# Editing a minibinder against an HTH asnC-type domain-containing protein

The starting design is a 66-residue minibinder that lays one strand alongside a strand of its target, an HTH asnC-type domain-containing protein, and rests a helix against a neighbouring target helix. All structures and binding outcomes here are computed rather than measured.

Target: MKETQILDDLDINLIAILRKDGRAPVAKLSQILGVSRGTVQNRLDRLLSSGAILGFTIRAHHEVEQNLIKAVMMIEVAGKSTSQVIQKLRGLPELTHLHTTNGAWDLVANIQTTTLTEFDRVLRMVRMTPGVINSETSILLSSI

Starting design: VREPTFDAFPNAIIIRESNRPGDPPVMVYARERFVRVVESSSEAVALLAELMPIVEERIRRERAAQ

Binder residues Ile13, Ile15, Glu17 and Asn19 form backbone hydrogen bonds with target Ile139, Thr137, Ser135 and Ile133, respectively. Each round edits the working design, the best so far. Residues belong to the binder unless introduced as the target's.

## Round 1: Ile13→Ala + Arg20→Thr + Leu48→Tyr + Val55→Trp

Problem: Ile13, Leu48 and Val55 together cover target Leu116, Phe119, Ile139 and Leu141, while Arg20 forms a salt bridge with target Glu76. Are these edits expected to increase affinity?

Solution: No; a large decrease is expected. The binder has no reliable placement, perhaps because reshaping three hydrophobic contacts while removing a charge spoils the fit.

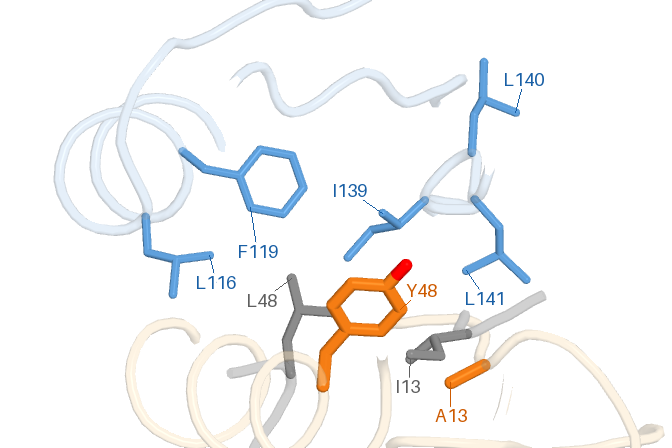
Leu48→Tyr + Ile13→Ala, with old side chains in gray, new ones in orange, and target residues including Leu116, Phe119 and Ile139 in blue. Here and below, any dashes link polar atoms that lie close in one sampled model; a bond that most other predictions lack is treated as absent in the text.

## Round 2: Ile15→His

Problem: Ile15, in the paired strand, leans on target Leu123. Is Ile15→His predicted to be deleterious to binding?

Solution: Yes, severely. No convincing complex emerges. A polar ring probably suits this sheltered, hydrophobic spot poorly.

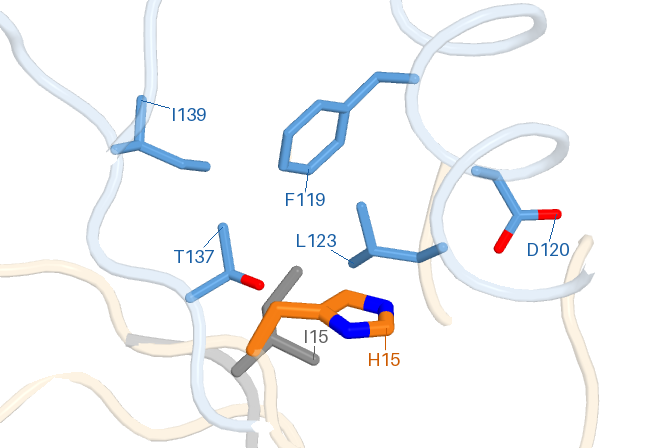
Ile15→His near target Leu123, Thr137 and Ile139.

## Round 3: Val45→Trp

Problem: Val45, on the helix, rests against target Leu116 and Asp120. Would Val45→Trp be a predicted gain or loss for binding?

Solution: A loss. The binder's position becomes uncertain, suggesting that tryptophan is too bulky to fit between the helices.

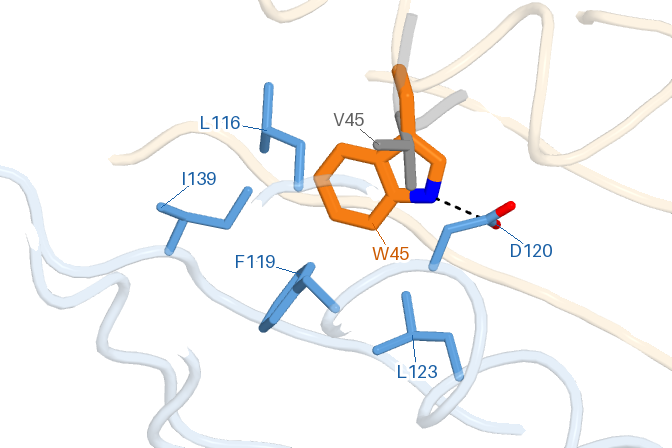
Val45→Trp near target Leu116, Phe119 and Asp120.

## Round 4: Arg20→Trp

Problem: Loop residue Arg20 pairs with target Glu76 and lies against target Ile133. Is the Arg20→Trp variant modelled as a poorer binder than the working design?

Solution: Yes, a poorer binder, with no dependable arrangement on the target. Tryptophan offers hydrophobic surface but cannot replace the salt bridge, which may explain the loss.

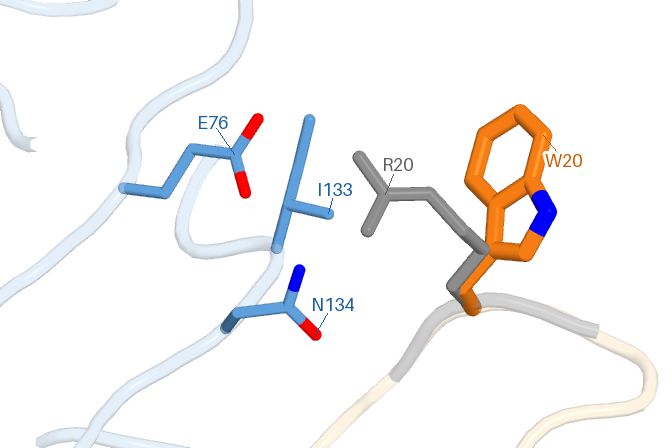
Arg20→Trp beside target Glu76 and Ile133.

## Round 5: Val45→Leu

Problem: The working design is still the original, with Val45 touching target Leu116 and Asp120. Does predicted binding survive Val45→Leu intact?

Solution: Yes, and it improves greatly, so the edit is carried forward. Leu45 contacts target Phe119, Asp120 and Leu123. Ser41 gains a hydrogen bond to target Asp120 and contact with target Leu123, although Leu48 leaves target Phe119. The longer side chain may seat this version of the helix better.

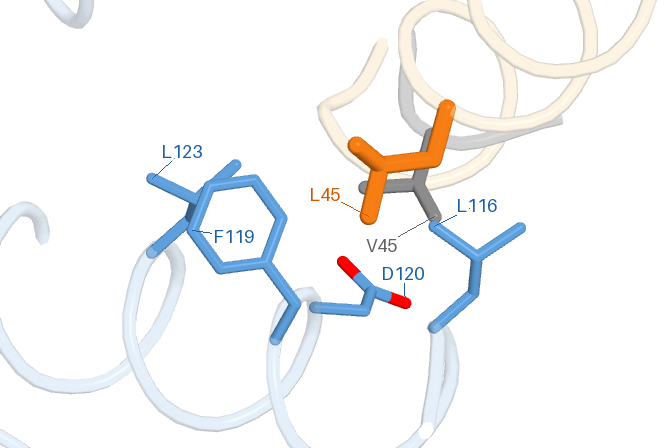
Val45→Leu among target Phe119, Asp120 and Leu123.

## Round 6: Ser41→His

Problem: Helix residue Ser41 now hydrogen-bonds to target Asp120 and touches target Leu123. Is Ser41→His expected to increase affinity?

Solution: No; a steep decrease is expected. The binder cannot be placed with confidence, possibly because the ring crowds a space that fits serine.

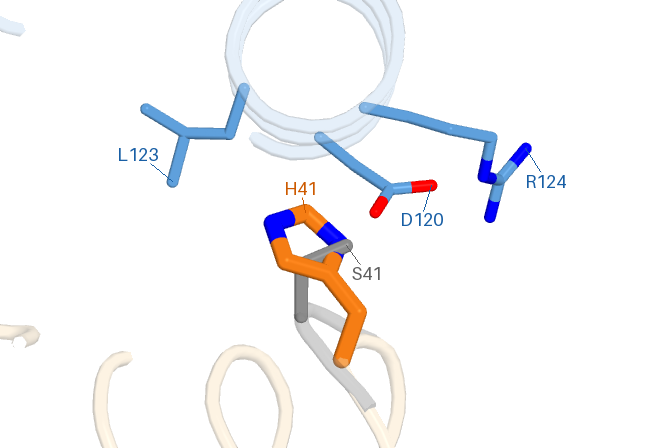
Ser41→His near target Asp120, Leu123 and Arg124.

## Round 7: Arg2→Asp + Ile14→Phe + Ile15→Met + Glu17→Asn

Problem: Arg2 and Glu17 form salt bridges with target Glu76 and Arg127, respectively. Ile14 covers target Glu136 and Ser138, and Ile15 pairs with target Thr137. Are these edits predicted to be deleterious?

Solution: Yes, strongly, and no clear binding mode remains. Removing two salt bridges is a plausible cause, though the changes at 14 and 15 could contribute.

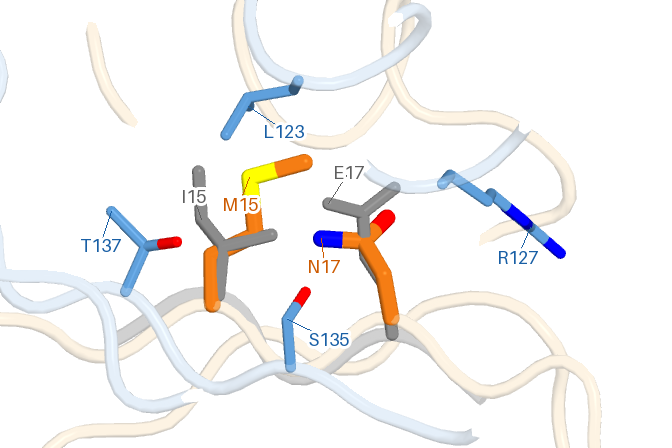
Ile15→Met + Glu17→Asn near target Arg127, Ser135 and Thr137.

## Round 8: Thr5→Asn + Arg16→Gln + Met52→Arg + Glu56→Met

Problem: Thr5's backbone hydrogen-bonds to target Glu136, which Arg16 touches while bonding to target Asn134. On the helix, Met52 covers target Ile139 and Leu141, and Glu56 grazes target Leu141 and Ser142. Would these edits be a predicted gain or loss?

Solution: A gain, and all four are kept. Gln16 hydrogen-bonds to target Glu136, which Asn5 only brushes, while Arg52 and Met56 both rest on target Leu141. Nearby, Ile13 shifts onto target Leu141 and Ile15 takes over target Ile139. The new bond or the rearranged packing may help, but no single edit can be credited.

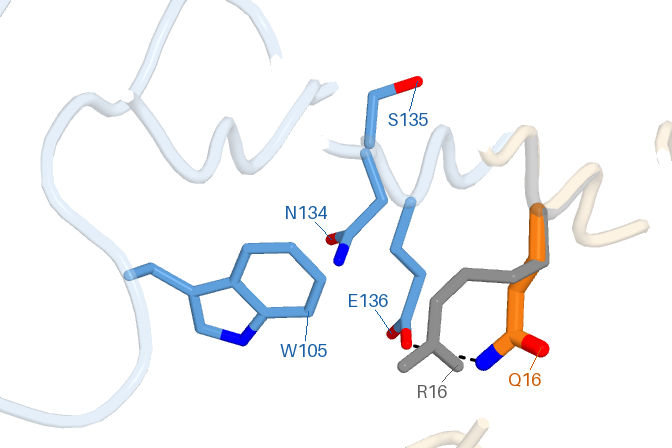
Arg16→Gln beside target Asn134 and Glu136.

## Round 9: Phe9→Leu + Gln16→His + Leu45→Val + Ala49→Gln

Problem: Loop residue Phe9 covers target Val72, Ser138 and Leu140. Gln16 bonds to target Glu136, Leu45 meets the target helix, and Ala49 makes no lasting contact. Is this variant modelled as a poorer binder than the working design?

Solution: Yes, far poorer. Leu9 has no stable partner and His16 makes only glancing contacts, though Val45 and Gln49 both reach target Leu116. The lost aromatic packing and hydrogen bond are the likeliest causes.

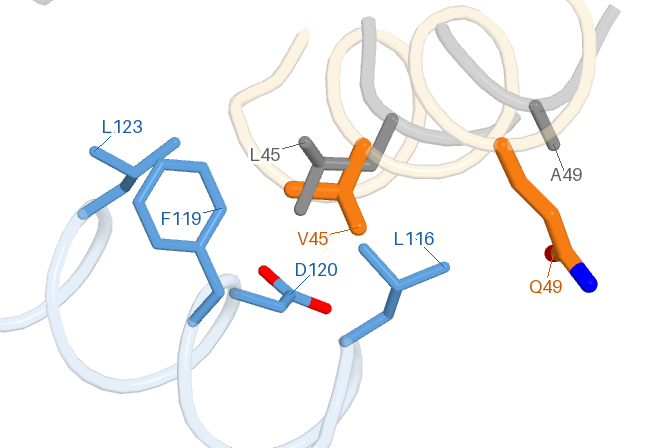
Leu45→Val + Ala49→Gln near target Leu116, Phe119 and Asp120.

## Round 10: Asn5→Tyr + Ala12→Tyr + Ile13→Trp + Arg63→Ser

Problem: Ala12 sits against target Ser138 and Ile13 against target Leu141, while Asn5 and Arg63 only skim the surface. Does predicted binding survive these edits intact?

Solution: No, it weakens sharply, leaving no trustworthy complex. Large rings at 12 and 13 may keep the strands from pairing.

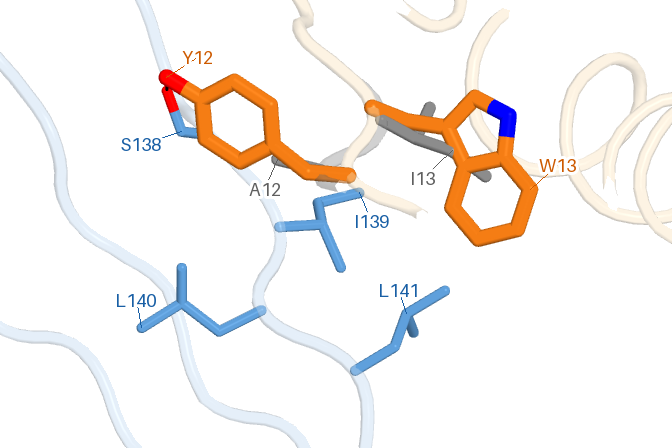
Ala12→Tyr + Ile13→Trp along target Ser138, Ile139 and Leu141.

## Round 11: Asn19→Tyr

Problem: Just past the strand, Asn19 hydrogen-bonds to the backbones of target Arg127 and Val132, and also to that arginine's side chain. Is Asn19→Tyr expected to increase affinity?

Solution: No; a large decrease is expected. Tyr19 lies against target Arg127 and keeps the bonds to the target backbone at Arg127 and Ile133, but loses the other two. The compact amide apparently supports a network that tyrosine cannot reproduce.

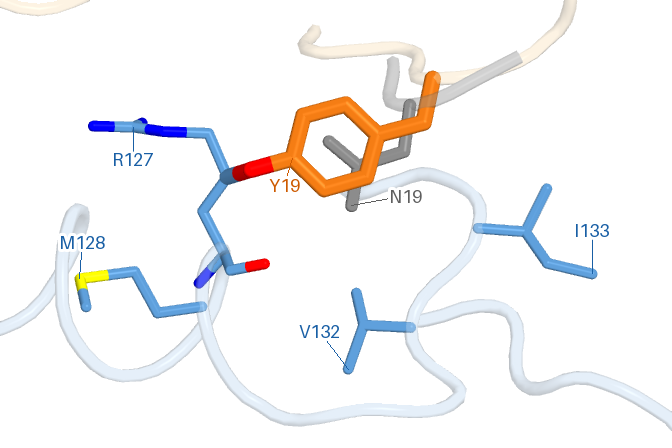
Asn19→Tyr among target Arg127, Val132 and Ile133.

## Round 12: Arg2→Phe + Phe9→Asn + Ser18→Asp + Arg20→Met

Problem: Arg2 now grazes target Ala104, and Phe9 covers the patch around target Val72. Ser18's backbone bonds to target Arg127, and Arg20 pairs with target Glu76. Are these edits predicted to be deleterious?

Solution: Yes, highly so. The binder finds no definite position, plausibly because it gives up both an aromatic contact and a salt bridge.

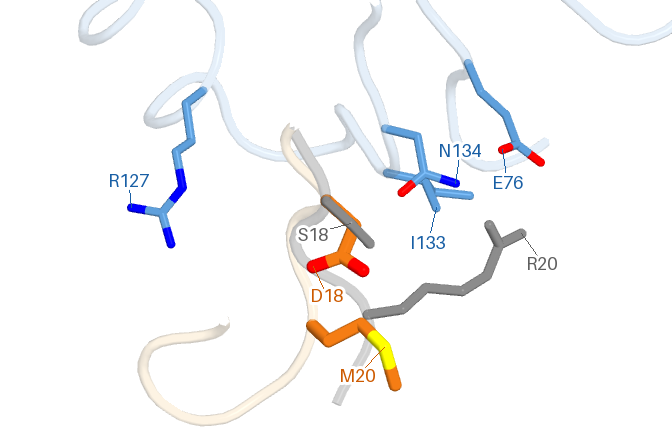
Ser18→Asp + Arg20→Met near target Glu76, Arg127 and Ile133.

## Round 13: Leu45→Gln

Problem: Leu45 nestles against target Phe119, Asp120 and Leu123. Would Leu45→Gln be a predicted gain or loss for binding?

Solution: A large loss, with no reliable placement. Glutamine is close to leucine in size, so the likely trouble is burying a polar amide among mostly hydrophobic neighbours.

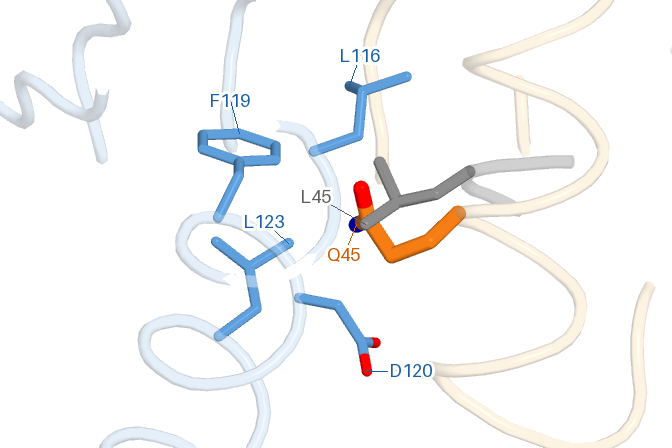
Leu45→Gln facing target Phe119, Asp120 and Leu123.

## Round 14: Arg2→Asn + Ala12→Ile + Leu48→Pro + Arg63→Glu

Problem: Ala12 touches target Ser138 and Leu48 touches target Ile139, while both arginines make only marginal contact. Is this variant modelled as a poorer binder than the working design?

Solution: Yes, much poorer, and how it would sit is unclear. Proline tends to break helices, making Pro48 the leading suspect, though it is not tested alone.

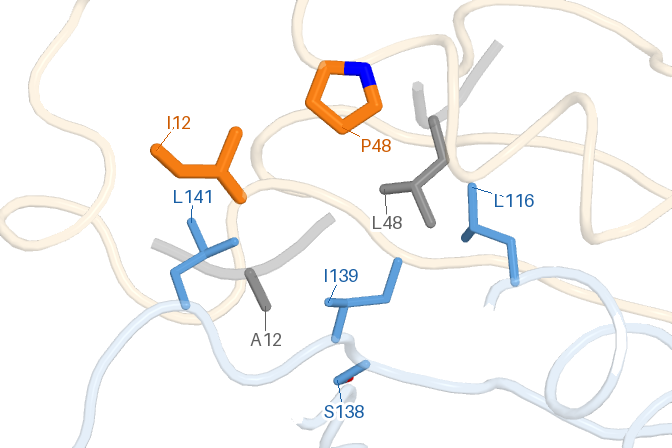
Ala12→Ile + Leu48→Pro near target Leu116, Ser138 and Ile139.

## Round 15: Gln16→Tyr

Problem: Strand residue Gln16 rests on target Glu136 and hydrogen-bonds to it. Does predicted binding survive Gln16→Tyr intact?

Solution: No, it weakens. Tyr16 spreads over target Trp105, Asn134 and Glu136, and bonds to target Asn134 instead. The wider contact may not repay the lost bond or the packing that Ala12 and Ile15 give up.

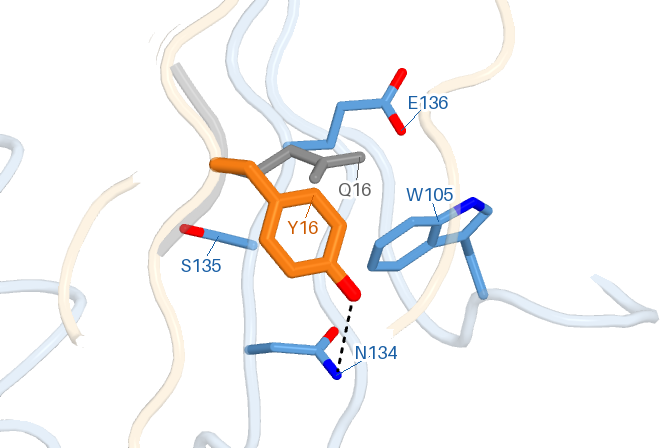
Gln16→Tyr beside target Trp105, Asn134 and Glu136.

## Round 16: Leu45→Val

Problem: In the working design from round 8, Leu45 contacts target Phe119, Asp120 and Leu123. Is Leu45→Val expected to increase affinity?

Solution: Yes, an increase is expected, and the edit is kept. Val45 meets target Leu116, Phe119 and Asp120. Leu48 gains target Leu116 and Phe119, and Arg52 bonds to the backbone of target Leu68, while Ser41 loses its bond to target Asp120. This reverses the preference of round 5. The round 8 edits may change how the helix best sits, but the contacts do not fully explain the reversal.

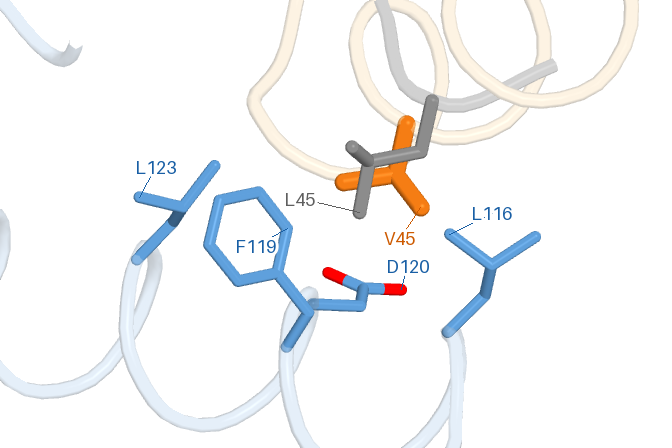
Leu45→Val among target Leu116, Phe119 and Asp120.

## The resulting design: Thr5→Asn + Arg16→Gln + Met52→Arg + Glu56→Met

The best design overall comes from round 16 and, with Val45 restored, differs from the start only by the round 8 edits. Its interface is confidently modelled, and it is predicted to bind far better than the starting design.

Final design: VREPNFDAFPNAIIIQESNRPGDPPVMVYARERFVRVVESSSEAVALLAELRPIVMERIRRERAAQ

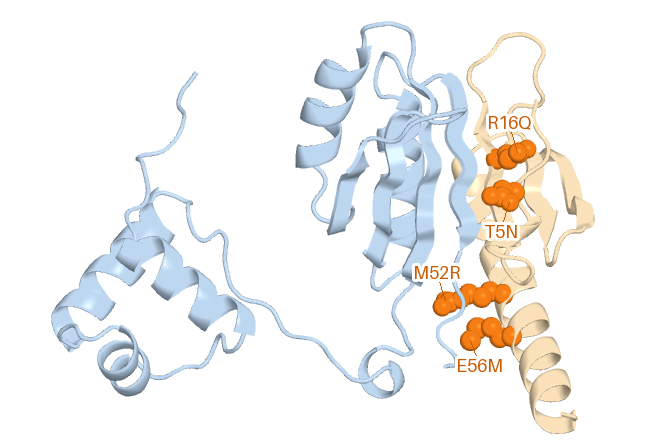
The whole final complex, with the target in pale blue, the binder in pale orange and side chains that differ from the start as orange spheres.

## What this target wants from a binder

The predictions favor backbone pairing through binder positions 13, 15, 17 and 19, supported by well-matched polar side chains: Gln16 for target Glu136, Glu17 for target Arg127, Asn19 for the target backbone at Arg127 and Val132, and Arg20 for target Glu76.

They also favor aliphatic residues at 15, 45 and 48 over target Leu116, Phe119, Leu123 and Ile139, with a small serine at 41. Position 45 takes valine or leucine, depending on the rest of the binder. Phe9 over target Val72 and Leu140 looks useful, although the evidence at 9, 17 and 48 comes only from combined edits.

The predictions disfavor polar replacements at 15 and 45, and bulky rings at 16, 19, 20, 41 and 45. Less directly, they argue against crowding the start of the strand or putting proline in the helix.